Side-chain replacements in an antibody against an RNA recognition motif

How does an antibody cover a greasy patch without stranding the charges around it? The target, an RNA recognition motif (RRM), poses this problem with a helix whose leucine, valine and methionine lie among acidic and polar side chains.

Target sequence: MVKIFVGGLRPDVSELDLVMYISLYAQVNTIKVVRDKVTKRCKGYAFLEMASQAEAEKAVSMLNGETFSGQVLNIKISEEPAPAPKPYVKASKPYENRRPRS

Starting antibody Fv: VH: QVQLVQSGAEVKKPGASVKVSCKASGYISRVLPINWVRQATGQGLEWMGWIFIRFNMKGYAQKFQGRVTMTRNTSISTAYMELSSLRSEDTAVYYCARAERLGGTIALAYWGQGTTVTVSS VL: QSVLTQPPSVSAAPGQKVTISCSGSSSNIGRSGVSWYQQLPGTAPKLLIYDNNNRPSGIPDRFSGSKSGTSATLGITGLQTGDEADYYCGTFDPSTGTPAVFGGGTKLTVL

Modelled complex:
């Protein structure tokens, strides 16, 4: 399984909504939305485990730079080990546009 | 064509459990979550929770935490909802429905036929 | 006590128009698109309108939807006896992660 970073998330993002959106384009296995433990608000990013390298590349190619819930997604493949959620340093370069429907 | 086919009607006594199945057929059953919604006679729709058949992800409505368990069998594309410690107010038709992201929101696009659960002494 | 408020019933004669209101809040309808479901007697609900004003394939254009602020409206023109049903609004609530928060339902009686 391959881990991706997904930034550009609203504080009120839902795990379900995000997984359903990304799943239109690529197969997701798990999701971890990074949240403040007290407020439960998203800190602006999530980590997803994708089914394969090919699925991770498809997610980035099709969705990086696209709009989700009024904000632009920043998606890149992560080199860090899948299990522990840690804040990542920053977004990758934008991919060339894909055309999801919105 | 998309179909959600549910198990048959159940009659249970108070304190028992019931397990309802929802078999998904068609392409979309692999990646989209199954939602469980119930409706007591003459009442409105009540969302209970969701589960993906292919993912290790599920979520329950707060009201049902501790009494509901949602499971799946991926090899037969089937989702299950089990409600324990049944009471007479759990008498309802239980629906499975598939959520889809349509436009900028989520909607319940396809529904099973419903499973009547009657809880009586 | 539904999070979304609908009138309990509406009625009109065949051929006429009705509207059904759905009132919510800034945390749900104010941020998410509204869906409408038709439940004919003895049947499962069916998606009628999604994302405020879109019809799934097979839904005639005499069914319409709109949203303003935290309220939504289902419009039905050219009423037919076959439209007699319960109608539910619903929305995704991102603050609770609830994919379907429903209104209490509106019973439409034709004639």

All structures and binding outcomes here are computed, and experiments might disagree. Numbering is sequential along each chain. Each round modifies the parent sequence, meaning the best design so far, and is judged against it.

1. Heavy-chain P33, in CDR-H1, rests against target L16 and M20. How would you describe the impact of P33V on binding? Result: strongly positive, the prediction says, and the replacement is kept. Valine meets the same residues in a shifted pose, where heavy-chain V31 reaches target M20 and heavy-chain R101 leaves target F68. Removing proline's backbone constraint may help the loop settle onto the helix.

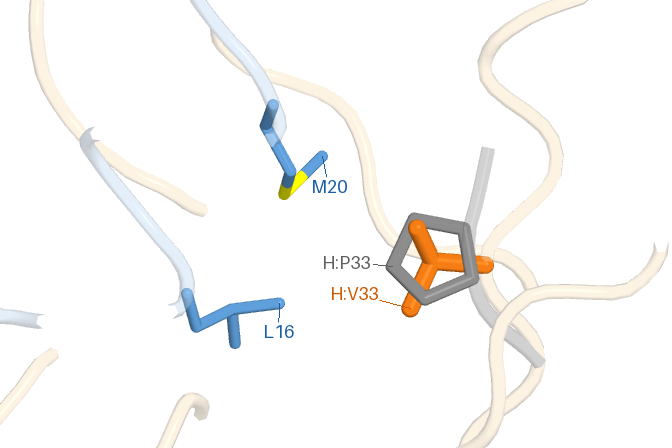
Heavy-chain P33V, with the old side chain gray, the new one orange, and target L16 and M20 blue. Throughout, dashed lines are the polar contacts of just the one model drawn; the text follows the consensus of the predictions, so the two can differ.

2. Light-chain G97, in CDR-L3, grazes target S14 and L16. Were the binder to carry G97D, how would it fare? Result: better than the parent sequence in predicted binding, so it carries forward. The pose shifts, and aspartate hydrogen-bonds to target S14 while leaning on L16. These gains apparently outweigh repulsion from nearby target E15.

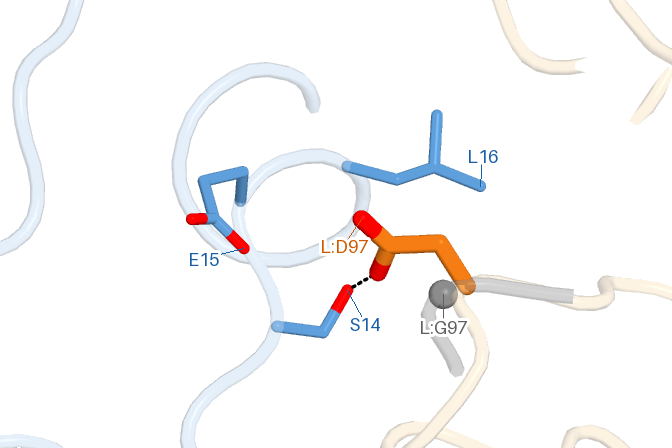
Light-chain G97D beside target S14, E15 and L16.

3. Heavy-chain R101, in CDR-H3, forms a salt bridge with target D17 and lies against M20 and Y21. We need a binder at least as good as the parent sequence. Does R101Y clear that bar? Result: no, it is predicted to fall far short. Tyrosine keeps that packing and adds target L24, but offers D17 only a hydrogen bond. The missing charge pair probably matters.

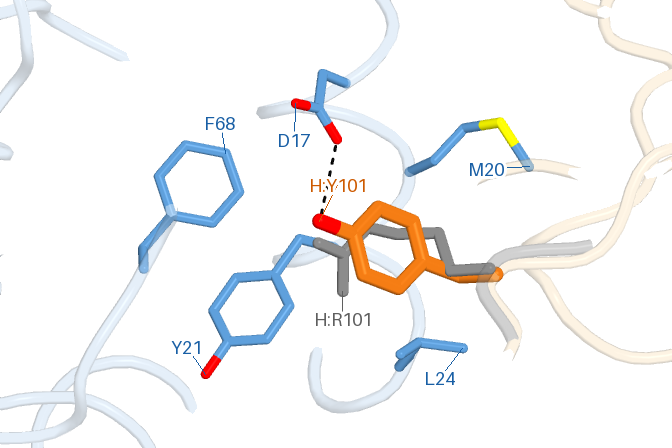
Heavy-chain R101Y with target D17, M20, Y21 and L24.

4. Heavy-chain F55, in CDR-H2, covers target V19 and V28, while light-chain D97 engages target S14 and L16. Briefly: F55T plus D97H, and binding? Result: predicted to impair it greatly. In a shifted pose, threonine makes little contact and histidine lies against target R35 instead. Either lost interaction could be responsible.

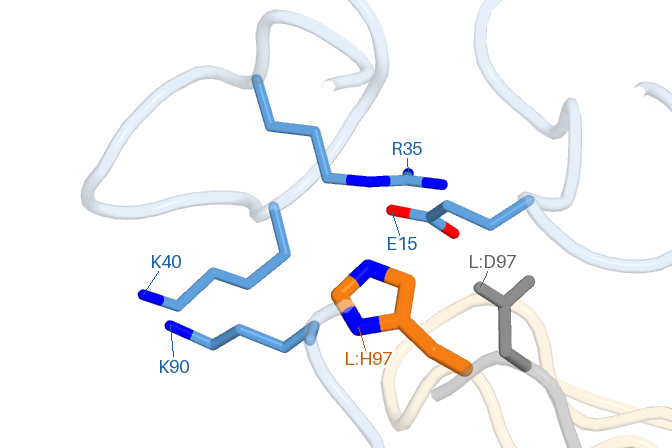
Light-chain D97H with target E15, R35, K40 and K90.

5. Heavy-chain R101 pairs with target D17, and light-chain F92, in CDR-L3, contacts target S14 and D17. What is the impact of R101P with F92P? Result: strongly negative in the prediction. No reliable pose emerges, so there are no contacts to interpret. The prolines remove both side chains and might also distort the loops.

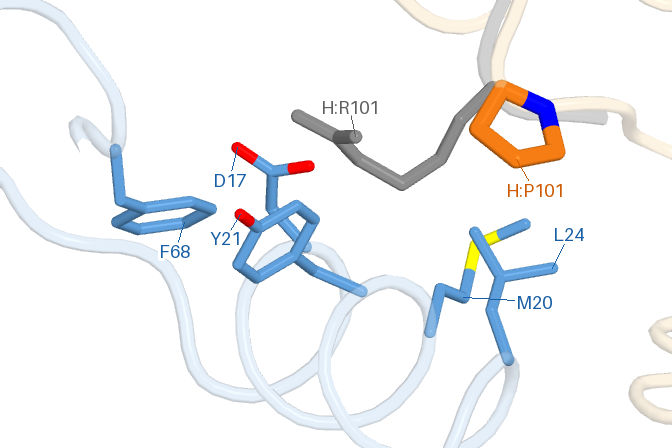
Heavy-chain R101P, overlaid on the parent's pose, with target D17, M20 and Y21.

6. Heavy-chain R30, in CDR-H1, hydrogen-bonds to the backbone of target S23 and L24, near the like charge of target K58. Heavy-chain F55 covers target V19 and V28. How would a binder carrying R30F and F55V fare? Result: better, by prediction, and both enter the parent sequence. Phenylalanine only brushes the target, while valine keeps both packing partners. Heavy-chain R54 and N56 gain backbone hydrogen bonds to target Q27 and N29, respectively. A smaller side chain may let CDR-H2 approach, though this round alone cannot assign credit.

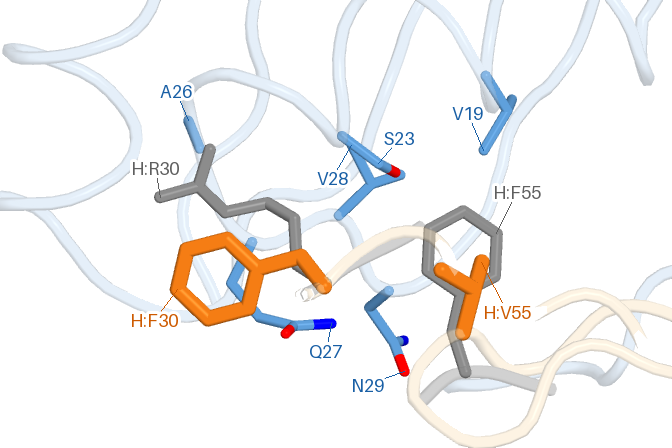
Heavy-chain R30F and F55V with target V19, S23, Q27, V28 and N29.

7. Heavy-chain G59, in CDR-H2, just reaches target K90. Does G59W at least equal the parent sequence? Result: yes, it roughly matches it in predicted binding, but is not kept. The pose shifts and tryptophan meets target Y95, E96, N97 and R101, while light-chain D97 loses a hydrogen bond to the target L16 backbone. Gains and losses may cancel.

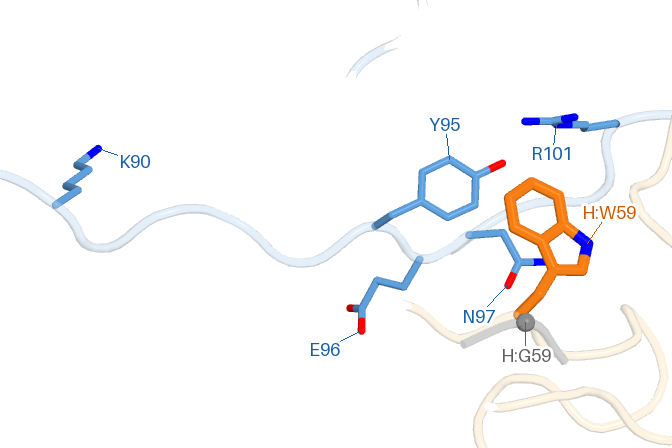
Heavy-chain G59W with target K90, Y95, E96, N97 and R101.

8. Heavy-chain V55 nestles against target V19 and V28. In brief, what does V55H do to binding? Result: it is expected to impair it. Histidine hydrogen-bonds to target S23 and the V28 backbone but leaves V19, and heavy-chain R54 loses its bond to target Q27. A polar ring seems to fit less well than compact valine.

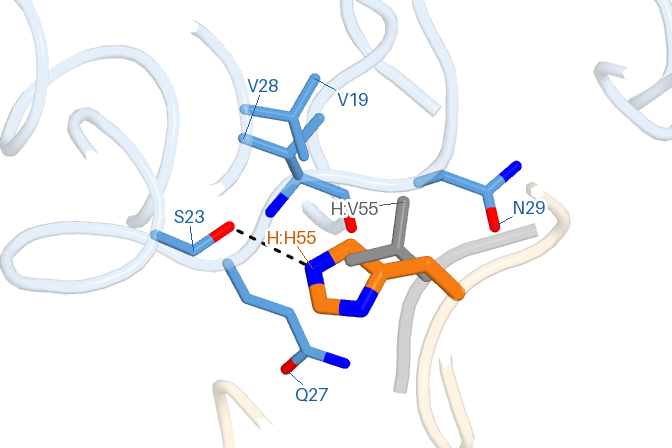
Heavy-chain V55H among target V19, S23, Q27 and V28.

9. Light-chain D97 now hydrogen-bonds to target S14 and the L16 backbone, and forms a salt bridge with target K90. How would you describe the impact of D97T? Result: a large loss in predicted binding. Threonine merely skims K90, and light-chain R31 loses its salt bridge to target D12. A neutral hydroxyl apparently cannot do the carboxylate's several jobs.

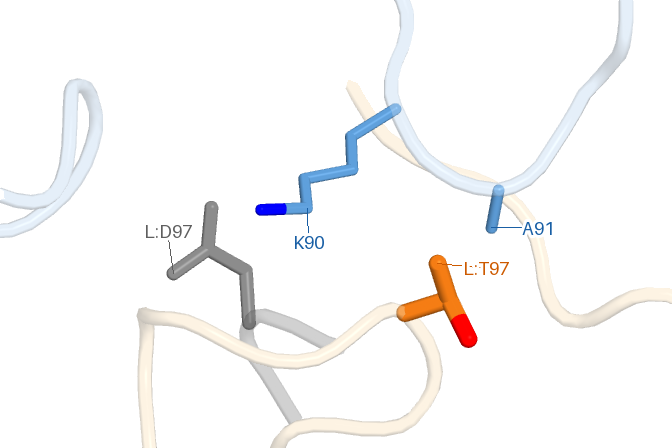
Light-chain D97T near target K90 and A91.

10. In CDR-L3, light-chain D93 has no lasting target contact, and light-chain T96 grazes target K90. Were the binder to carry D93I and T96Y, how would it fare? Result: far worse, as modelled. Tyrosine meets target R35 and K40 in a shifted pose, and light-chain D97 loses its bond to target S14. Either replacement may unsettle the loop.

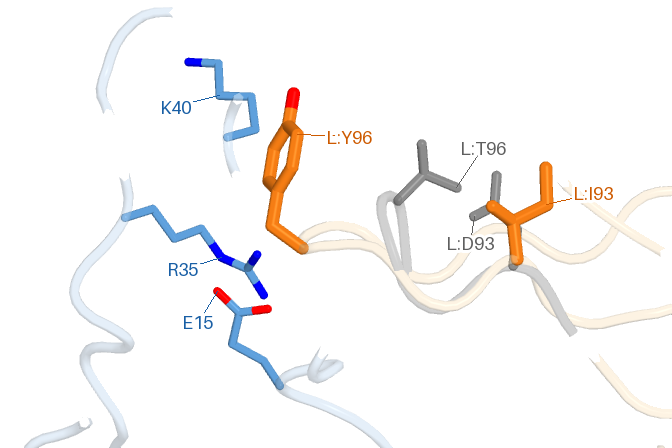
Light-chain D93I and T96Y with target E15, R35 and K40.

11. Heavy-chain F30 lightly touches target S23 and Q27. Does F30R, restoring the starting residue, clear the bar set by the parent sequence? Result: yes, it is predicted to be about equal, and F30 stays. Arginine contacts target A26, again near target K58. Since this reversal changes little, the gain in round 6 probably comes from heavy-chain F55V.

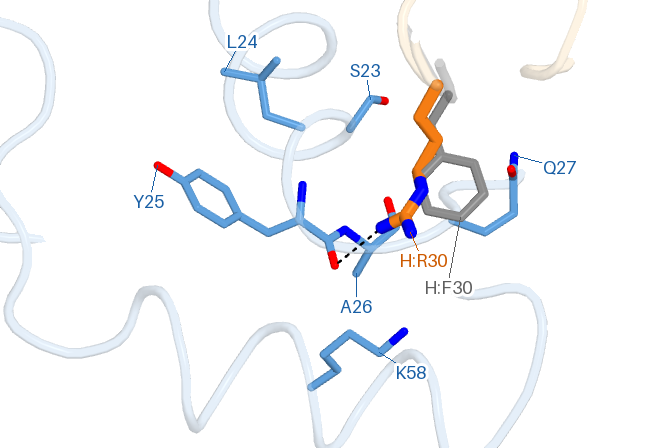
Heavy-chain F30R with target S23, A26, Q27 and K58.

12. Heavy-chain M57, in CDR-H2, touches target E15, V19, I31 and Y88. Briefly: M57L and binding? Result: no appreciable predicted effect, so methionine remains. Leucine keeps all those partners except E15, suggesting that either hydrophobic side chain serves.

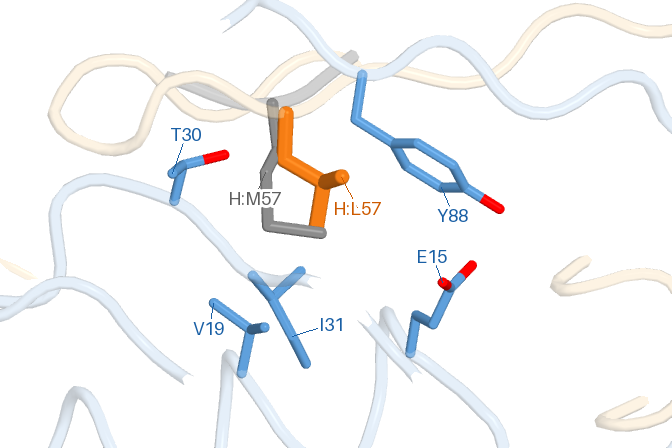
Heavy-chain M57L with target E15, V19, I31 and Y88.

13. Heavy-chain F30 still only brushes target S23 and Q27. How would you rate the impact of F30V? Result: negligible in the prediction, and the parent sequence stands. Valine makes faint contact with target S23 and L24, consistent with a tolerant position at the rim.

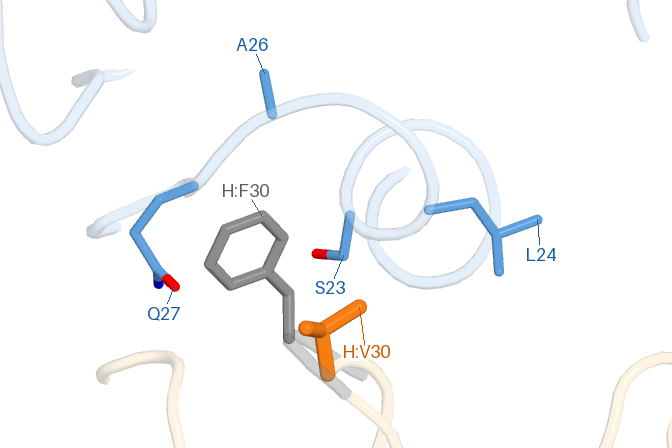
Heavy-chain F30V near target S23, L24, A26 and Q27.

14. Heavy-chain E100, in CDR-H3, skims target M20, while light-chain S27, in CDR-L1, has no consistent target partner. How would a binder with E100M and S27M fare? Result: on par with the parent sequence, as computed, and neither is kept. Neither methionine adds contact, which probably explains the tie.

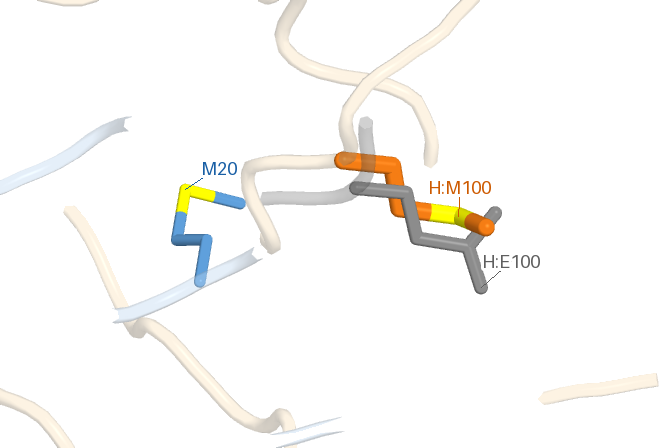
Heavy-chain E100M beside target M20.

15. Light-chain D93 holds no steady contact, and light-chain T96 just reaches target K90. Is a variant with D93G and T96R at least as good as the parent sequence? Result: no, its predicted binding falls far short. The antibody adopts a different pose, with arginine against target E15. Losing the aspartate may alter the loop's shape here and in round 10, but it is never replaced alone.

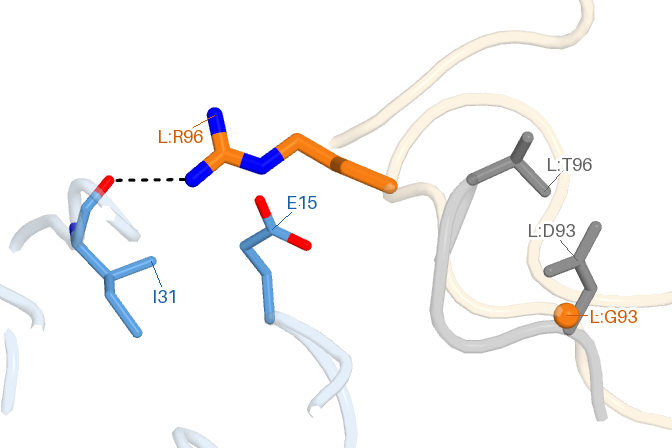
Light-chain D93G and T96R with target E15 and I31.

16. Light-chain T96 makes only glancing contact with target K90. In short, what does T96D do to binding? Result: it is predicted to impair it. Aspartate forms a salt bridge with target R101, while heavy-chain I106 loses target L16. The lost packing may outweigh the new charge pair.

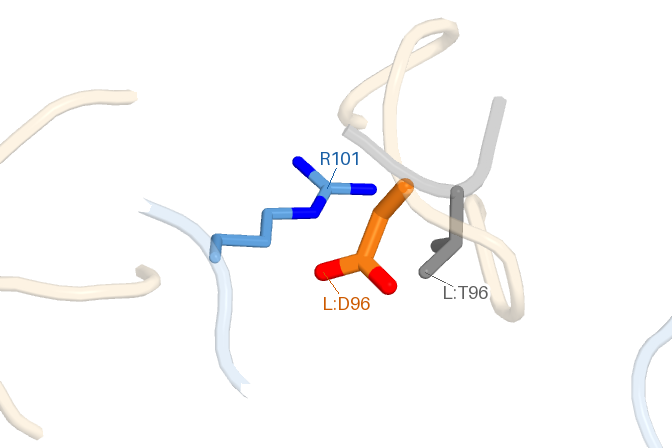
Light-chain T96D with target R101.

The best design is the one from round 6, carrying heavy-chain R30F, P33V and F55V with light-chain G97D. Its interface is confidently modelled, and it is predicted to bind far better than the start.

Final sequence: VH: QVQLVQSGAEVKKPGASVKVSCKASGYISFVLVINWVRQATGQGLEWMGWIFIRVNMKGYAQKFQGRVTMTRNTSISTAYMELSSLRSEDTAVYYCARAERLGGTIALAYWGQGTTVTVSS VL: QSVLTQPPSVSAAPGQKVTISCSGSSSNIGRSGVSWYQQLPGTAPKLLIYDNNNRPSGIPDRFSGSKSGTSATLGITGLQTGDEADYYCGTFDPSTDTPAVFGGGTKLTVL

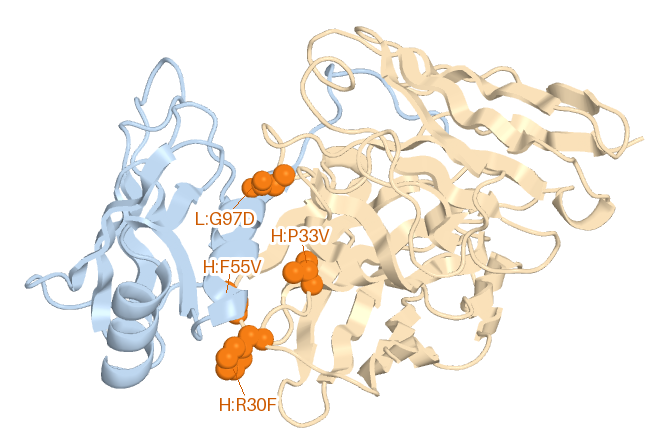
The whole final complex, target pale blue and binder pale orange, with side chains that differ from the start as orange spheres.

What, then, does this target want? The predictions favor a hydrophobic cover over target L16, V19 and M20, supplied by heavy-chain V31, V33, W50, F52, V55, M57 and I106 and light-chain P99. In the heavy chain, valine is preferred to proline at position 33 and to phenylalanine or histidine at 55, while 57 accepts methionine or leucine and 30 is permissive. Backbone hydrogen bonds from heavy-chain R54, N56 and K58 extend the interface.

Around that cover, the predictions favor well-placed charges: heavy-chain R101 against target D17, and light-chain D97 engaging target S14, the L16 backbone and K90. Light-chain R31 also pairs with target D12, though no round tests it.

The predictions argue against giving up heavy-chain R101 or light-chain D97, placing prolines at heavy-chain 101 and light-chain 92 together, or replacing light-chain T96 with aspartate or in tandem with D93. An added salt bridge or aromatic contact does not ensure better predicted binding when existing contacts are lost along the way.